Designing a minibinder against a GIY-YIG nuclease

The target was a GIY-YIG nuclease from Pseudomonadota.

Target sequence: MKRQPTVYILASKGNGTLYTGVTSDLVKRVWQHREELAEGFTKKYSVKTLVWFEQHSTMETAITSEKLIKNWKRAWKIRLIKESNPEWRDLYQEIL

Starting binder sequence: QKEEYKEEAKEMKEFLDSIEKKAKAVGLSKELKEQIEEIREQLKLRKKPSERLFIKFYRIAIKALVELYEKEKKKKKQ

In silico complex, binder last:
Amino acid sequence: MKRQPTVYILASKGNGTLYTGVTSDLVKRVWQHREELAEGFTKKYSVKTLVWFEQHSTMETAITSEKLIKNWKRAWKIRLIKESNPEWRDLYQEIL
Amino acid sequence: QKEEYKEEAKEMKEFLDSIEKKAKAVGLSKELKEQIEEIREQLKLRKKPSERLFIKFYRIAIKALVELYEKEKKKKKQ
């Protein structure tokens, strides 16, 4: 996968706890979460499965999307995920 | 069910209203204006917004916010 600005959503499990982030290097960022290299929320609640992402041409567009999604209620985040990934598959292998 | 769909449609409409308020000074492209109006027409329908409509709303919202930022940046440069 080409390194591009990317907004993403992690889940602890199907329909589980959600985390929204933005990065310039999705593969590295998701690998860090999967390896639990940082203490805190994502490690404590096992929020490490990549369930949704979208690549953007600029970091500004990616950040705009991330801010929009972060402020959404849970139901809207779920609608976004289910449109492309209704089974809540782990997408990590697909981005390698 | 009925009240949940009204609230969602209201929230989507309010967000589009805020975008158009921000656009007063620099304007949005004709294409984006038309796409926003299409969403507004579908939000007037008395049924739950579809997943496809929601994704269209999300993508148009991002395009509009980015377009406004770029136009404001160019206007200040001039």

Every structure and every effect on binding described here came from computation, not from experiment.

We began with E to W at position 8, in the binder's first helix, and E to V at position 51, in its third. Both glutamates formed salt bridges with the target's R79, and E8 also hydrogen-bonded to its W76. The model said these changes greatly weakened the interface. It could not place the binder reliably, perhaps because R79 had lost both acidic partners. The starting design remained the current lead.

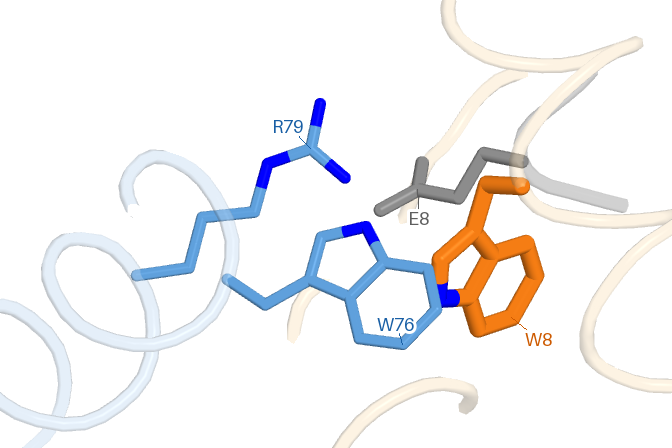
E to W at position 8 near the target's W76 and R79, with the old side chain gray, the new one orange and target residues blue. These views use one predicted model apiece and draw its polar contacts as dashes; the text goes by what most predictions agree on, which may be fewer bonds.

Next came R to K at position 52 and I to V at position 55, both in the third helix. R52 had no consistent contact, while I55 rested on the target's L80 and E83. This mutant was expected to bind more avidly, and became the current lead. V55 still touched E83 and K52 just grazed it, which hardly explained the gain.

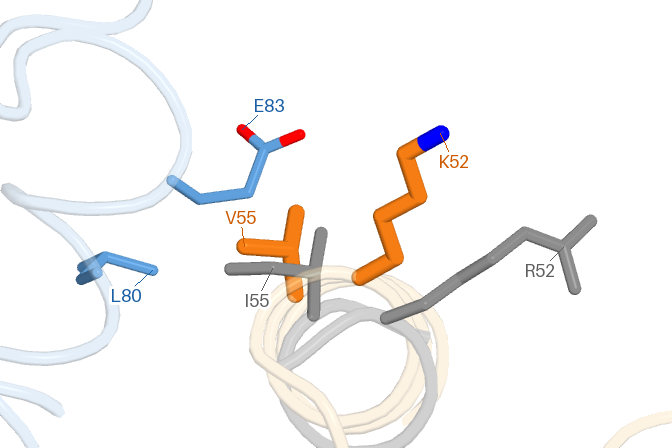
I to V at position 55 and R to K at position 52, with the target's L80 and E83.

In the same helix we tried Y to L at position 58 and Y to R at position 69. Y58 nestled among the target's W52, L68, I69, W72 and L80 and hydrogen-bonded to its E54 and S65; Y69 leaned on its E60. Predicted binding was about the same, so we kept neither change. The binder shifted, with L58 meeting W72, W76 and L80. New salt bridges, from R69 to the target's E60 and from R59 to its E83, may have offset the lost hydrogen bonds.

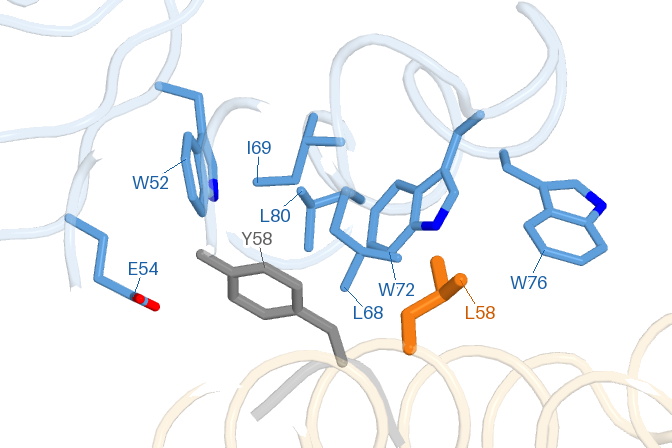
Y to L at position 58, with the target's W52, E54, L68, I69, W72, W76 and L80.

We then made E to D at position 8, which touched the target's W76 and R79, and I to V at position 62, which lay against its T64, S65 and L68. The result was a tighter binder in the model, and became the current lead. V62 retained only S65, but D8 held W76 and R79 and added a salt bridge to the target's K73. A short acid may suit that basic patch, though the changes were not tested separately.

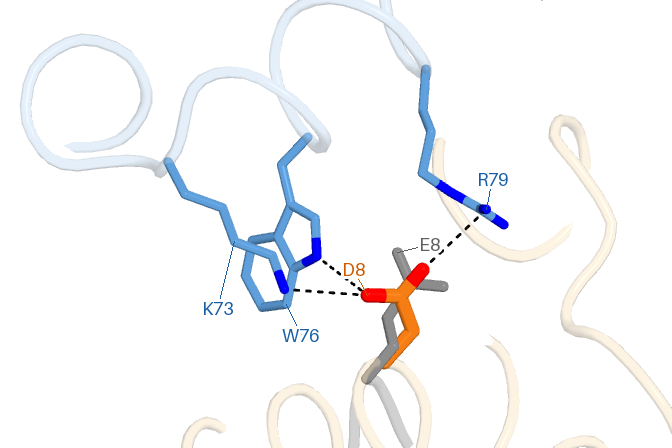
E to D at position 8, with the target's K73, W76 and R79.

Another variant combined E to N at position 11 with E to D at position 70. E11, in the first helix, paired with the target's K73 and touched W76; E70, in the third, sat near the like-charged target E60. The model left the interface about as strong, and the current lead stood. N11 kept W76 but lost the salt bridge, possibly tolerated because D8 also served K73. D70 still faced a like charge.

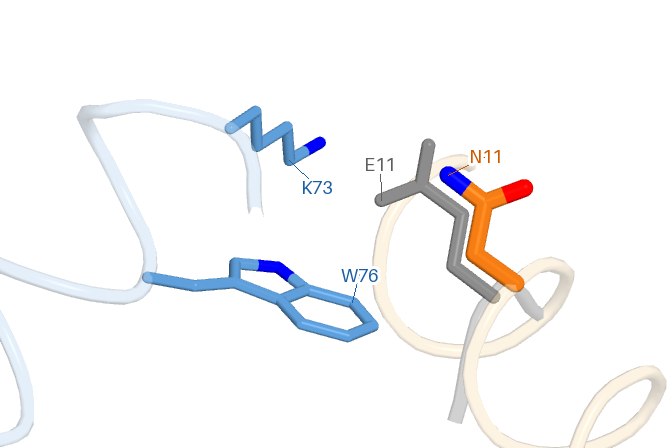
E to N at position 11, with the target's K73 and W76.

We then tried E to R at position 70 alone, again replacing the acid beside the target's E60. This mutant was predicted to bind more avidly, and became the current lead. R70 lay against E60 and formed a salt bridge, so the gain probably came from turning repulsion into attraction.

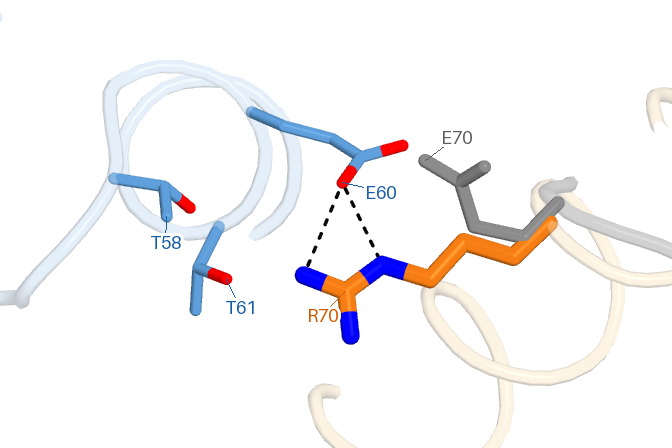
E to R at position 70, with the target's T58, E60 and T61.

Back in the first helix, we made M to F at position 12 and F to W at position 15, which touched the target's W76 and L68 respectively. The pair made computed binding weaker and was dropped. W15 reached L68, W72 and W76, but F12 only brushed W76, and the binder's F57 lost it. The bulkier rings may have disturbed the fit around that tryptophan.

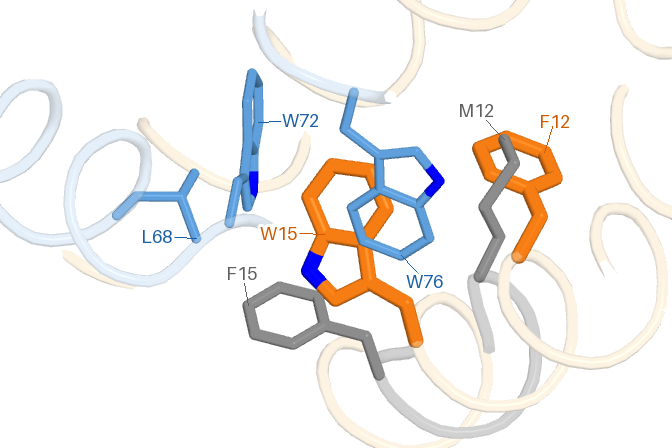
F to W at position 15 and M to F at position 12, with the target's L68, W72 and W76.

Next were P to I at position 49, in the loop before the third helix, and Y to Q at position 69. The P49 backbone hydrogen-bonded to the target's R79, and Y69 rested on its E60. The variant came out as a tighter predicted binder and became the current lead. I49 kept the backbone bond and added side-chain contact with R79, while Q69 hydrogen-bonded to the target's T64. Either could have helped.

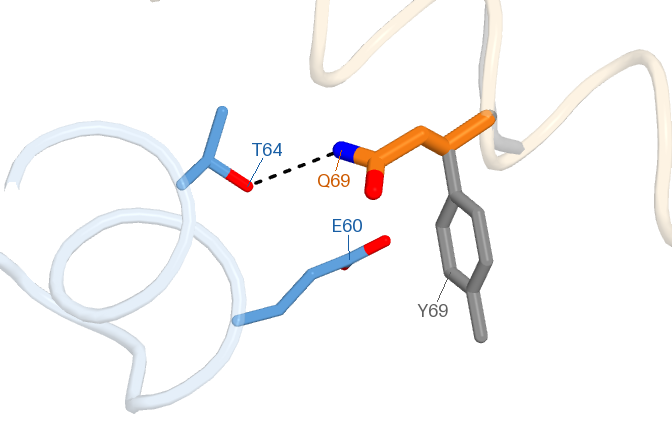
Y to Q at position 69, with the target's E60 and T64.

We revisited M to F at position 12, beside the target's W76, together with E to F at position 51, which paired with its R79 and touched E83. The model said the interface was much weaker, and we discarded both. F51 met W76, R79 and L80, but F12 lost steady contact, and the binder's D8 and E11 lost their salt bridges. The new nonpolar contacts apparently could not replace that charged network.

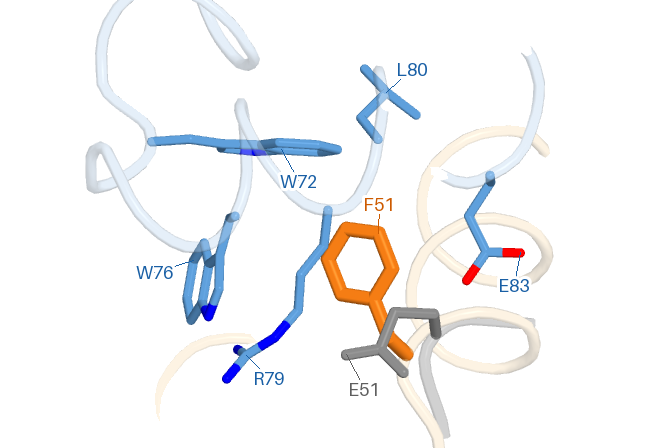
E to F at position 51, with the old binder laid onto the new pose and the target's W72, W76, R79, L80 and E83.

Then came E to D at position 4, a first-helix residue skimming the target's A75, and Y to H at position 58, in the pocket around the target's S65 and W72. This mutant was expected to bind about as well as the current lead, which we retained. D4 had no lasting contact. H58 hydrogen-bonded to S65 and W72 and touched L68, I69 and L80, suggesting that another polar ring could do tyrosine's job.

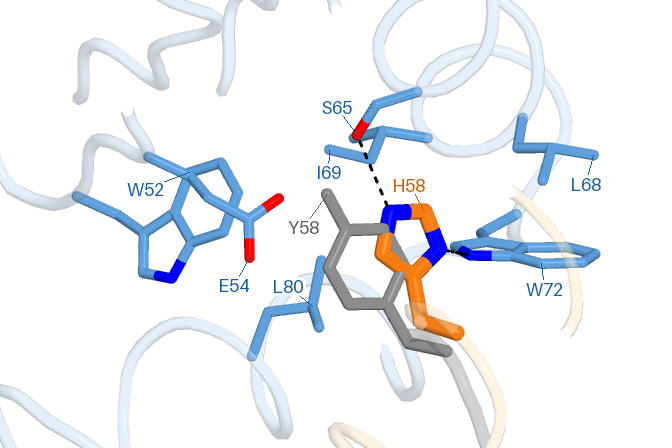
Y to H at position 58, with the target's W52, E54, S65, L68, I69, W72 and L80.

We tried E to I at position 51, the partner of the target's R79, with V to P at position 66, which sat on its T61 and T64. These made predicted binding far weaker and were not kept. I51 touched only E83, and the binder's I49 also let go of R79. P66 met the target's E60 and T64, but proline lacks the backbone hydrogen a helix needs, so either change could have been responsible.

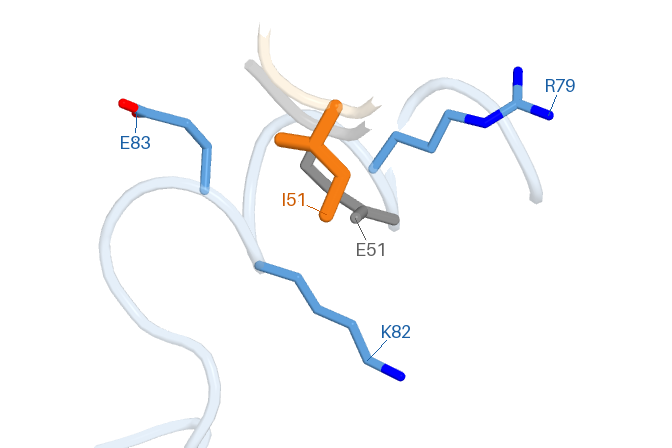
E to I at position 51, with the target's R79, K82 and E83.

The next pair was I to Q at position 49, which held the target's R79, and Y to G at position 58, which filled the pocket. The modelled result was a much looser binder than the current lead, and we dropped it. Q49 scarcely reached R79, and G58 only grazed the target's L68 and W72. Without a side chain, glycine presumably left a cavity.

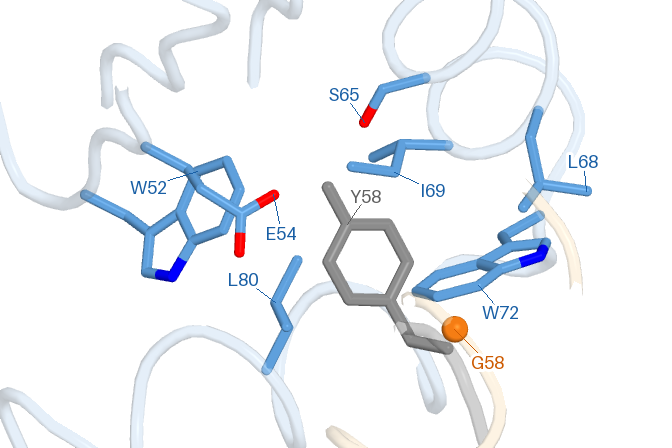
Y to G at position 58, with the target's W52, E54, S65, L68, I69, W72 and L80.

In the loop we made I to G at position 49 and S to A at position 50. I49 gripped the target's R79, which S50 lightly touched. The model said the interface weakened, so the current lead stayed. Neither new residue held contact, and even the backbone bond disappeared, perhaps because glycine loosened the loop.

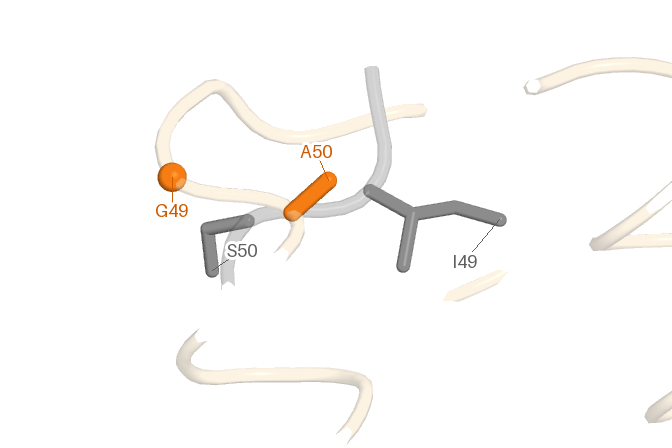
I to G at position 49 and S to A at position 50, with the old binder laid onto the new pose and no target residue near enough to draw.

We then paired Y to V at position 58, the pocket residue, with L to W at position 65, which lay on the target's T64 and L68. This mutant was predicted to bind far less avidly and was set aside. W65 kept the same partners, but V58 reached only the target's W72 and L80. Valine was probably too short for the pocket, though the added tryptophan may also have mattered.

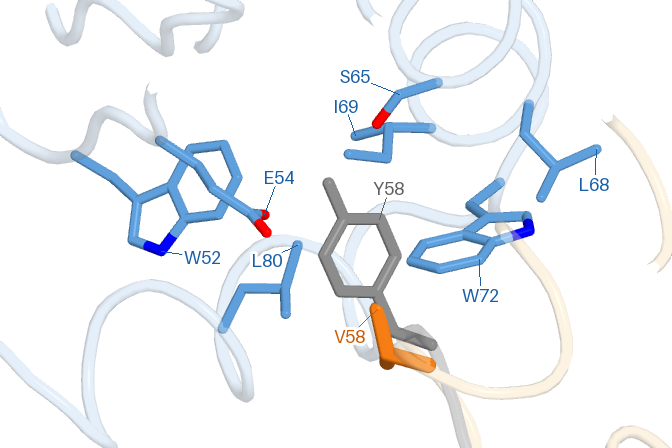
Y to V at position 58, with the target's W52, E54, S65, L68, I69, W72 and L80.

K to R at position 56 altered a third-helix residue with no regular target contact. It made computed binding essentially no different and was not adopted. R56 also stayed clear of the target, as one might expect from so conservative a swap.

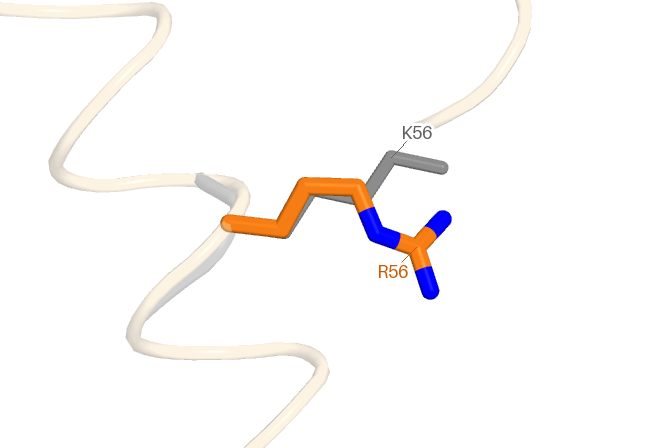
K to R at position 56, with no target residue near enough to draw.

Next we made K to E at position 48, a loop residue without stable contacts, and E to N at position 51, beside the target's R79 and E83. The predicted binder was about as tight as the current lead, which stayed. E48 found no partner, while N51 hydrogen-bonded to R79 and still touched E83. A polar partner for R79 seemed sufficient, even without a charge.

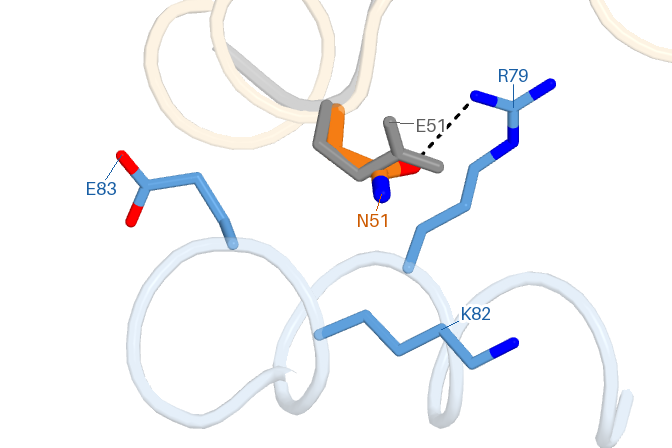
E to N at position 51, with the target's R79, K82 and E83.

We tried Y to F at position 58, whose hydroxyl bonded to the target's E54 and S65, with R to E at position 70, which paired with its E60. The model said the interface weakened, and we kept neither. F58 preserved most of the pocket contacts but no hydrogen bonds, and E70 again faced a like charge. That reversal undid an earlier gain, so the hydroxyl's own worth remained unclear.

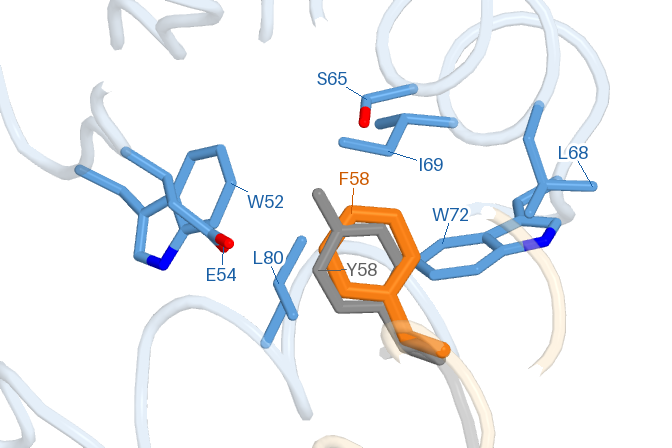
Y to F at position 58, with the target's W52, E54, S65, L68, I69, W72 and L80.

We also combined E to Q at position 4, which skimmed the target's A75, with E to N at position 51, the partner of its R79. This mutant was expected to bind much as the current lead did, and did not replace it. Q4 just brushed the target's K73, and N51 again hydrogen-bonded to R79, supporting the idea that polarity sufficed there.

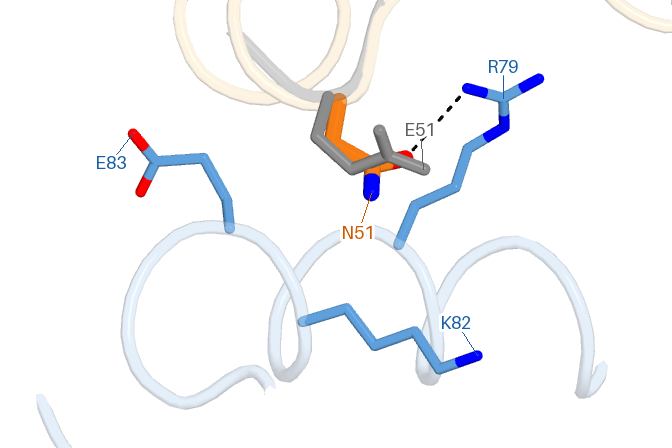
E to N at position 51, with the target's R79, K82 and E83.

The best design overall therefore carried D8, I49, K52, V55, V62, Q69 and R70. It had a confidently modelled interface and was predicted to bind far better than the start.

Final binder sequence: QKEEYKEDAKEMKEFLDSIEKKAKAVGLSKELKEQIEEIREQLKLRKKISEKLFVKFYRIAVKALVELQRKEKKKKKQ

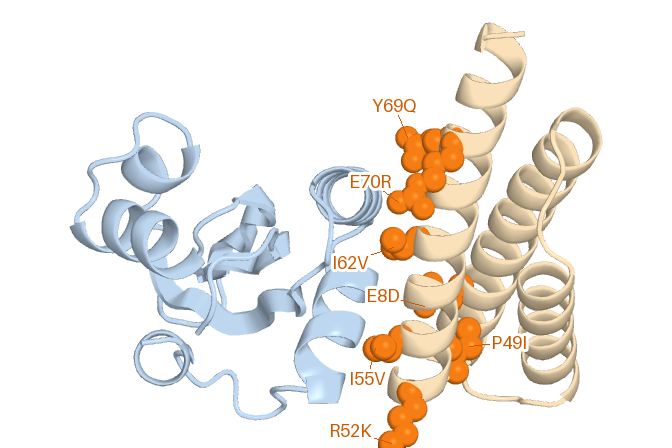
The final complex, with the target pale blue, the binder pale orange and side chains that differ from the start as orange spheres.

So what did this target want? The predictions favored a polar ring, Y or H, at binder position 58, in the pocket around the target's S65, I69, W72 and L80. Leucine was tolerated in a shifted pose, while variants with glycine or valine fared badly. The target's K73, W76 and R79 were best served by a short acid at binder position 8, a polar E or N at 51 and isoleucine at 49, with M12 and F54 against W76. Further along, the predictions favored valines at binder positions 55, 62 and 66, glutamine at 69 for the target's T64 and, most clearly, arginine at 70 for its E60.

They argued against an acid at binder position 70 and nonpolar residues at 51. Phenylalanine at 12, glycine at 49 and proline at 66 also looked worth avoiding, although each was tested only alongside another change.